# Mutations in a minibinder against a Suillineae DRBM domain-containing protein

The target was a DRBM domain-containing protein from Suillineae.

Target sequence: MSPANQNHYAMRLNNFFQKRYGASAHQRHQYEVTSGGPQNHLLWEGTYLIEGIKYGVGQGSNKGDAKEAAAEDTIKLLAREGVIVP

Starting binder sequence: MSEEERRILREMEEELNRLIREYNELVERGASPEEKIRVGRKIMRAIRKIEKFLKEAGAYDKKAEEKYTRMYYLHAKWVEAVEKELKEMQ

Computed backbone of the complex, before any changes:
Amino acid sequence: MSPANQNHYAMRLNNFFQKRYGASAHQRHQYEVTSGGPQNHLLWEGTYLIEGIKYGVGQGSNKGDAKEAAAEDTIKLLAREGVIVP
Amino acid sequence: MSEEERRILREMEEELNRLIREYNELVERGASPEEKIRVGRKIMRAIRKIEKFLKEAGAYDKKAEEKYTRMYYLHAKWVEAVEKELKEMQ
């Protein structure tokens, strides 16, 4: 296991989808990212969708940070509904 | 809602959470599709029971509708995926 995996919410969430959906996981969830704000202060916003439904949203100064934030938010929302992402 | 109704709702939500934990454990240990489908269907029924109770109690507001509709839809899709897996094994 790579040490970089310790705080990777997006990877944990991807593993969760793989276990629940198997081969069809790519069709059952999506991640969207946009950017905005002044050119010298771009802010990235990521959103996970599960079965087309908006779940977690996150922001960051780059695409990677936005994705991790959105994944963390998704994991928290699932946990509030009783679904634990290992 | 009355105190009695709140107690009944809490009991229903506790049962729903127990079933969701059971489903999570089945997935993590690689349990059979049949076991996962059986528990997943119990989850779906438990969600519908809560929705019906809230409607009858006059407490099925917009927030409750959004929550339980989303939960039902997701669990239905998770069961559907396992049902497809089971069919492909036949």
């Amino acid at each position: 296991m790579s040490p970089a995996n310790q705080n990777h919410y997006a990877m944990r969430l991807n593993n969760f989808f793989q276990k629940r959906y198997g081969a069809s996981a790519h069709q059952r969830h999506q991640y969207e990212v946009t950017s905005g704000g002044p050119q010298n202060h771009l802010l990235w916003e990521g959103t996970y969708l599960i079965e087309g439904i908006k779940y977690g949203v996150g922001q960051g100064s780059n695409k990677g940070d936005a994705k991790e934030a959105a994944a963390e938010d998704t994991i928290k929302l699932l946990a509030r509904e009783g679904v634990i992402v290992p | 809602m009355s105190e009695e109704e709140r107690r009944i709702l809490r009991e229903m939500e506790e049962e729903l959470n127990r079933l969701i934990r059971e489903y999570n454990e089945l997935v993590e240990r690689g349990a059979s599709p049949e076991e996962k489908i059986r528990v997943g269907r119990k989850i779906m029924r438990a969600i519908r029971k809560i929705e019906k109770f809230l409607k009858e109690a006059g407490a099925y507001d917009k927030k409750a509708e959004e929550k339980y509709t989303r939960m039902y839809y997701l669990h239905a899709k998770w069961v559907e995926a396992v049902e497809k897996e089971l069919k492909e094994m036949q």

All structures were computed, not measured, so every binding effect is a prediction.

## Contacts with target E51, K19 and R20

Trial 1 changed K to H at binder position 77, in helix 3, and was predicted to bind more weakly than the starting design, which remained the template. H77 still touched target E51 and removed a like-charge pairing with target R28, but binder L74 lost contact with E51. A positive charge beside E51 may have outweighed the repulsion.

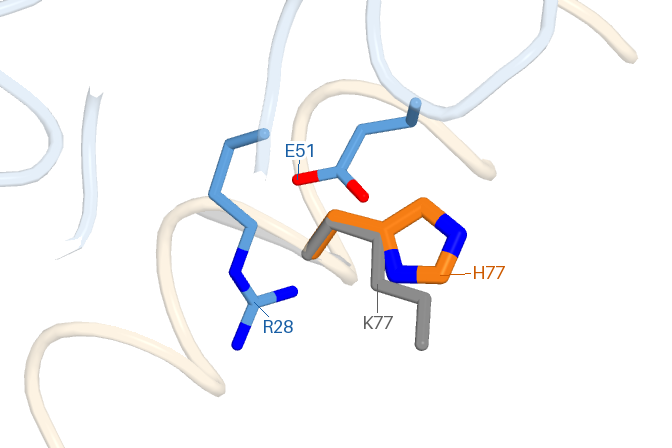
K to H at position 77 near target R28 and E51, with the old side chain gray, the new one orange and target residues blue. Each close-up shows one of several predicted models, with close polar atoms joined by dashes; the discussion ignores those that don't recur across predictions.

With N to H at position 24 and V to I at position 27, both in helix 1, the binder plausibly bound worse in the model, and the pair was dropped. N24 had hydrogen-bonded to target R20 and the G82 backbone, whereas H24 only rested against target P86. I27 kept target K19 but lost R20, and binder L74 again lost target E51.

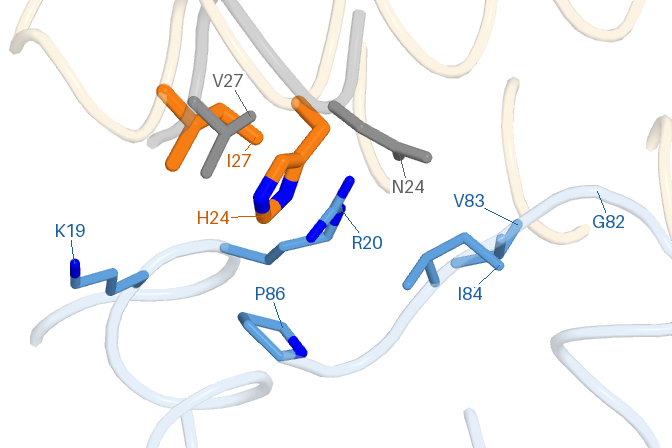
N to H at position 24 and V to I at position 27, with target K19, R20, G82 and P86.

## Around target Y21 and E81

Changing N to Q at position 17 and A to V at position 81 probably improved modelled binding, and this variant became the template. In helix 1, Q17 grazed target E81 as well as G82, which N17 had brushed. In helix 3, V81 offered target Y21 more nonpolar surface than alanine had. Either could have supplied the gain.

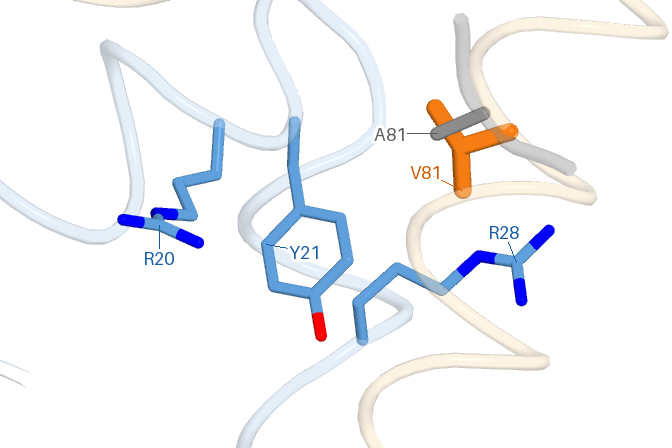
A to V at position 81, with target R20, Y21 and R28.

The variant with V to L at position 27 and R to M at position 70 was expected to bind far more weakly and was discarded. It had no reliable pose. V27 had touched target K19, while R70, in helix 3, had lain against target I53 and Y55 and formed a salt bridge with E81, which neutral methionine could not reproduce.

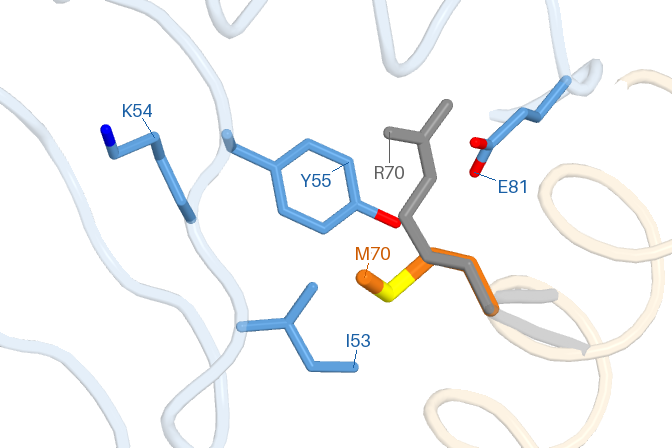
R to M at position 70, overlaid on the earlier pose, with target I53, Y55 and E81.

With Q to F at position 17, the binder was predicted to bind better, giving a new template. Glutamine had only skimmed target E81 and G82, but the ring packed against both. A broad side chain apparently suited the exposed surface around this glycine.

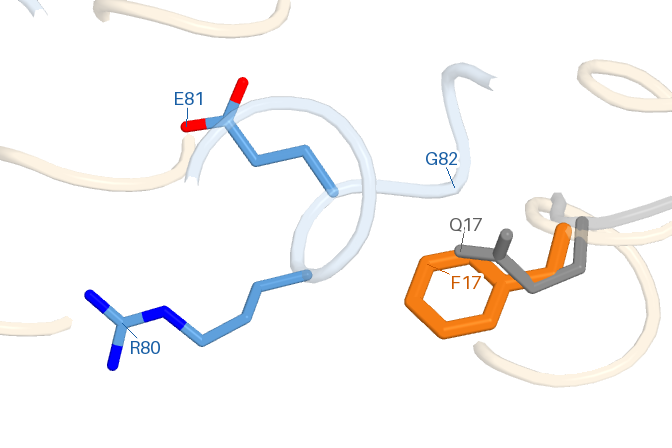
Q to F at position 17, with target R80, E81 and G82.

## Across the faces of helices 1 and 3

Changing N to R at position 24 and Y to A at position 73 probably impaired predicted binding severely, and the template was retained. No dependable complex emerged. Arginine put a positive charge where N24 had hydrogen-bonded to target R20, and alanine removed the ring that had covered target E51 and I53.

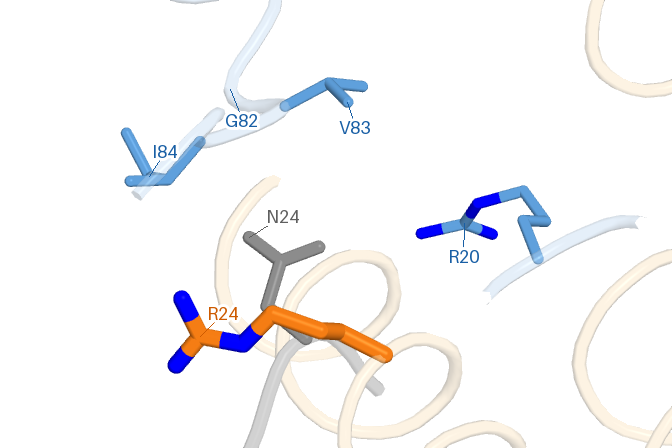
N to R at position 24, with target R20, G82, V83 and I84.

The variant with E to S at position 28 and L to A at position 74 was expected to bind much more weakly and was set aside. Its placement was uncertain. E28, in helix 1, had paired with target K19 and touched P86, while L74, in helix 3, had met target I50. The smaller residues presumably sacrificed both charge pairing and hydrophobic cover.

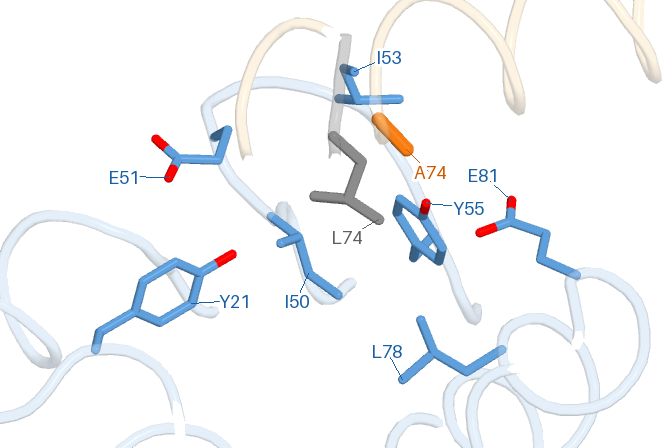
L to A at position 74, with target I50, E51, I53 and L78.

With F to H at position 17 and W to S at position 78, the binder plausibly bound far worse in the model, and neither mutation was kept. No pose could be trusted. F17 had covered target E81 and G82. W78, in helix 3, had nestled among target F16, R20, Y21 and V83 and hydrogen-bonded to Y21, a space serine was probably too small to fill.

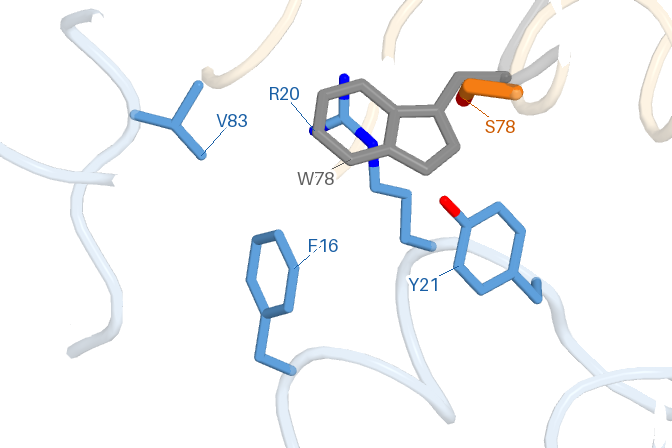
W to S at position 78, with target F16, R20, Y21 and V83.

H to R at position 75 sharply impaired predicted binding and was rejected. H75, in helix 3, had made only glancing contact with target V83, yet the variant had no credible pose. The contacts did not explain so large an effect.

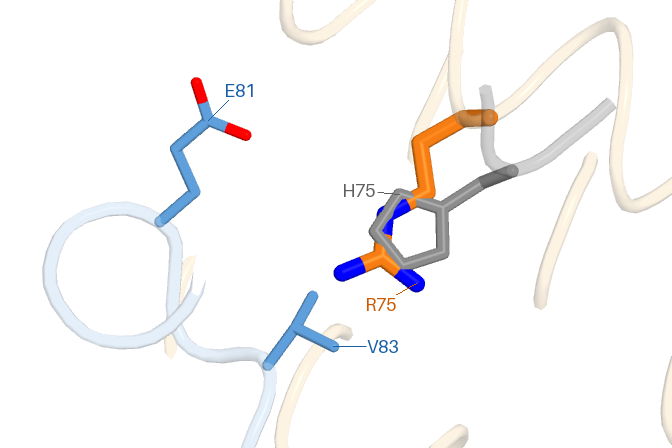
H to R at position 75, with target E81 and V83.

The variant with W to F at position 78 was expected to bind far more weakly, so the template stood. F78 still met target F16, R20 and Y21, but lost V83 and, lacking the indole NH, the hydrogen bond to Y21. Binder L74 also parted from target I50. In this background, the smaller ring seemed to fit less well.

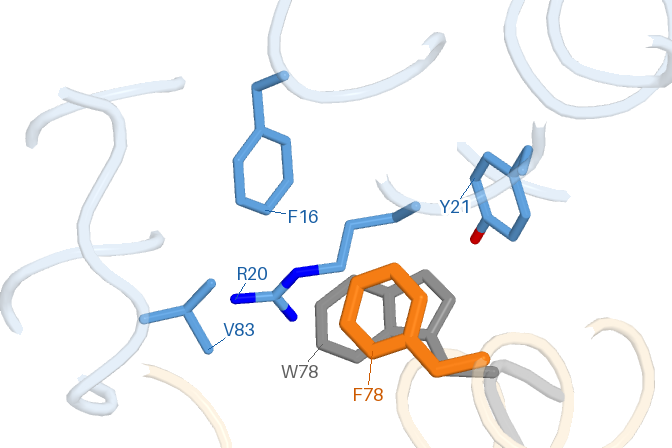
W to F at position 78, with target F16, R20, Y21 and V83.

## Charged and polar contacts

With E to D at position 28, the binder was predicted to bind worse, and the mutation was dropped. The salt bridge to target K19 survived, but the shorter side chain no longer reached target P86, suggesting that length mattered alongside charge.

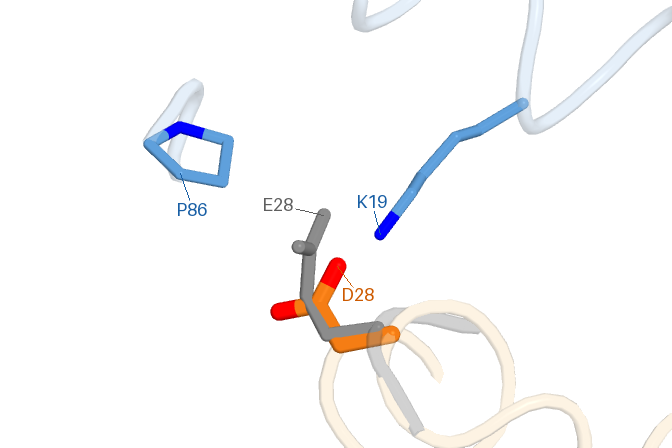
E to D at position 28, with target K19 and P86.

Changing N to E at position 24 and K to R at position 77 probably made no difference to modelled binding, and the template was unchanged. E24 replaced the hydrogen bonds to target R20 and G82 with a salt bridge to R20. R77 added a salt bridge to target E51 but stayed near the like-charged R28, which binder V81 now touched. Gains and losses may have cancelled.

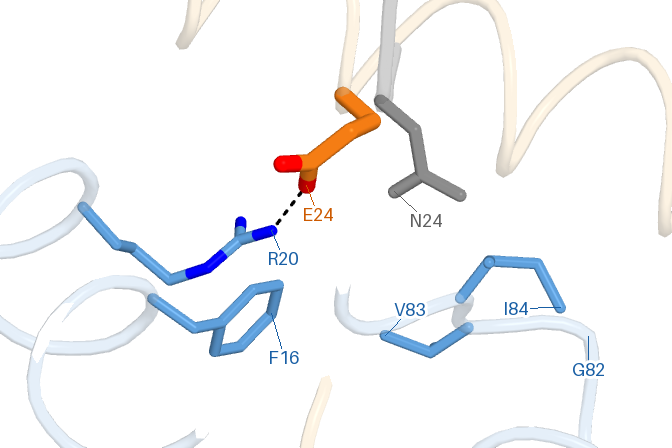
N to E at position 24, with target R20, G82, V83 and I84.

The variant with E to D at position 28 and Y to V at position 73 was expected to bind much more weakly and was discarded. D28 again kept target K19 and lost P86. V73 reached target I53 but not E51, and binder L74 lost target I50. The drop exceeded that from D28 alone, suggesting that the tyrosine ring contributed.

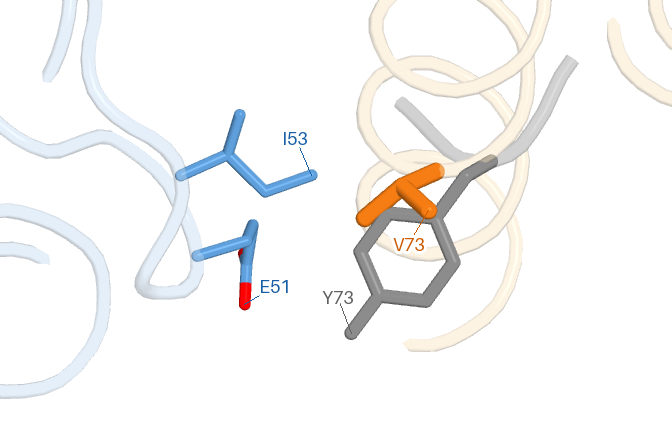
Y to V at position 73, with target E51 and I53.

With N to Y at position 24, the binder was predicted to bind far worse, and asparagine was retained. The model found no convincing pose. The bulky ring probably could not fit where the small amide had bridged target R20 and the G82 backbone.

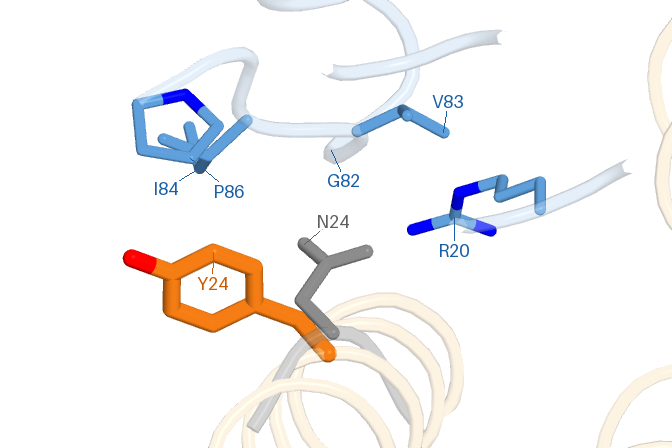
N to Y at position 24, overlaid on the earlier pose, with target R20, G82, I84 and P86.

## The target's C-terminal loop and neighboring surfaces

Trial 15 combined I to L at position 20, Y to N at position 23, R to M at position 70 and L to D at position 74. The set greatly impaired predicted binding, gave no reliable pose and was dropped. In helix 1, I20 had touched target G82 and V83, and Y23 had lain against target R20. The set also removed binder R70's salt bridge and put a charge where L74 had met the nonpolar target I50. No single cause was isolated.

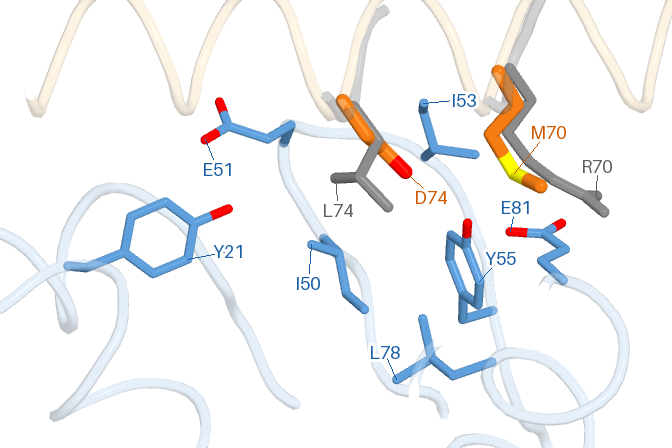
L to D at position 74 and R to M at position 70, overlaid on the earlier pose, with target I50, I53, Y55 and E81.

Trial 16 combined I to D at position 20, V to Y at position 27, W to F at position 78 and V to S at position 82. This variant was expected to bind more strongly and became the template. D20 gave up target G82, kept V83 and hydrogen-bonded to the I84 backbone, as binder N24 now did too. Y27 lay against target K19 and R20, F78 again lost target V83 and the Y21 hydrogen bond, and S82 had no stable contact.

Elsewhere, binder K67 engaged target E81 and the R80 backbone, while binder F17 and L74 lost their packing. Since F78 alone had been strongly unfavorable, the other mutations presumably compensated, perhaps through the new backbone hydrogen bonds.

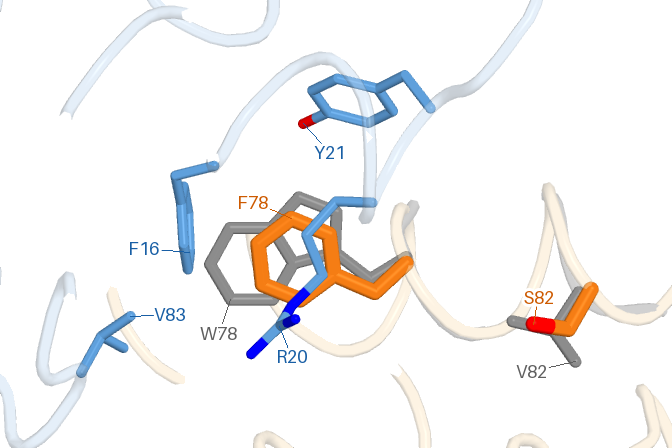
W to F at position 78 and V to S at position 82, with target F16, R20, Y21 and V83.

With Y to N at position 27, E to D at position 28, M to F at position 71 and E to D at position 80, the binder plausibly bound far worse in the model, and the template was kept. Its pose was unresolved. The set removed the ring beside target K19 and R20, shortened the acids paired with target K19 and R28, and placed a rigid ring where M71 had touched target E81. Their separate effects were unknown.

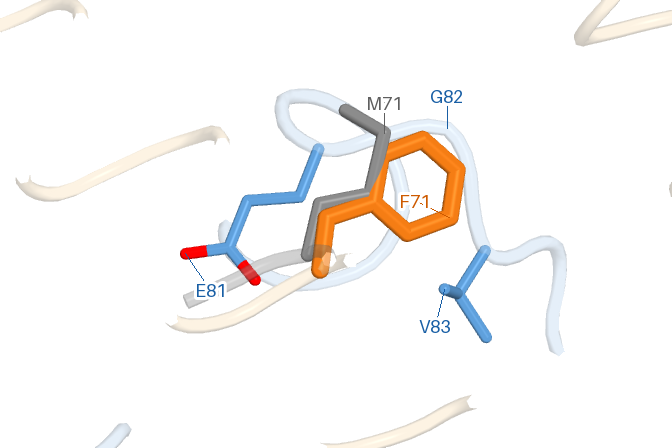
M to F at position 71, with target E81, G82 and V83.

## What the target favored

The best design came from trial 16 and was predicted to bind far better than the start, with a confidently modelled interface. It carried F17, D20, Y27, F78, V81 and S82.

Final binder sequence: MSEEERRILREMEEELFRLDREYNELYERGASPEEKIRVGRKIMRAIRKIEKFLKEAGAYDKKAEEKYTRMYYLHAKFVEVSEKELKEMQ

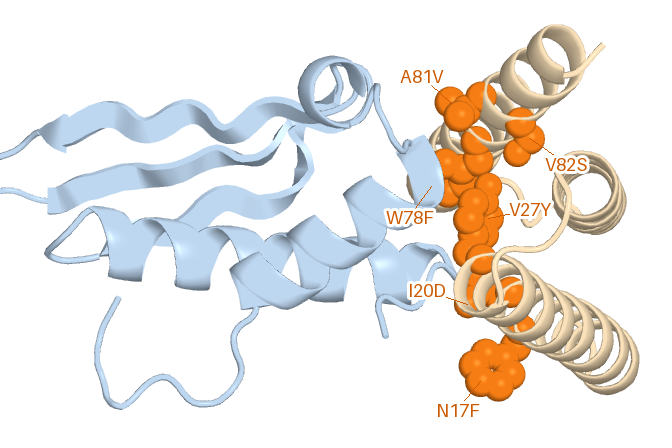
The final complex, with the target pale blue, the binder pale orange and side chains that differ from the start as orange spheres.

On binder helix 1, the predictions favored compact hydrogen-bonding residues, D20 and N24, against the target's I84 backbone, with N24 also engaging R20. Y23 and Y27 covered target R20, and E28 paired with target K19. F17 helped before its contacts were lost.

On binder helix 3, they favored an aromatic residue at position 78 against target F16, R20 and Y21, with tryptophan preferred unless other positions changed too. Nonpolar V81 met target Y21, and Y73 spanned target E51 and I53. Charges complemented the target, with R70 at E81, E80 at R28 and a basic residue at position 77 beside E51.

The predictions disfavored tyrosine at binder position 24, arginine at 75, histidine at 77 and a shortened acid at 28. Losing R70, Y73 or L74 was also unfavorable, though only tested alongside other mutations. Position 78 showed that a mutation costly on its own could still belong to a better combination.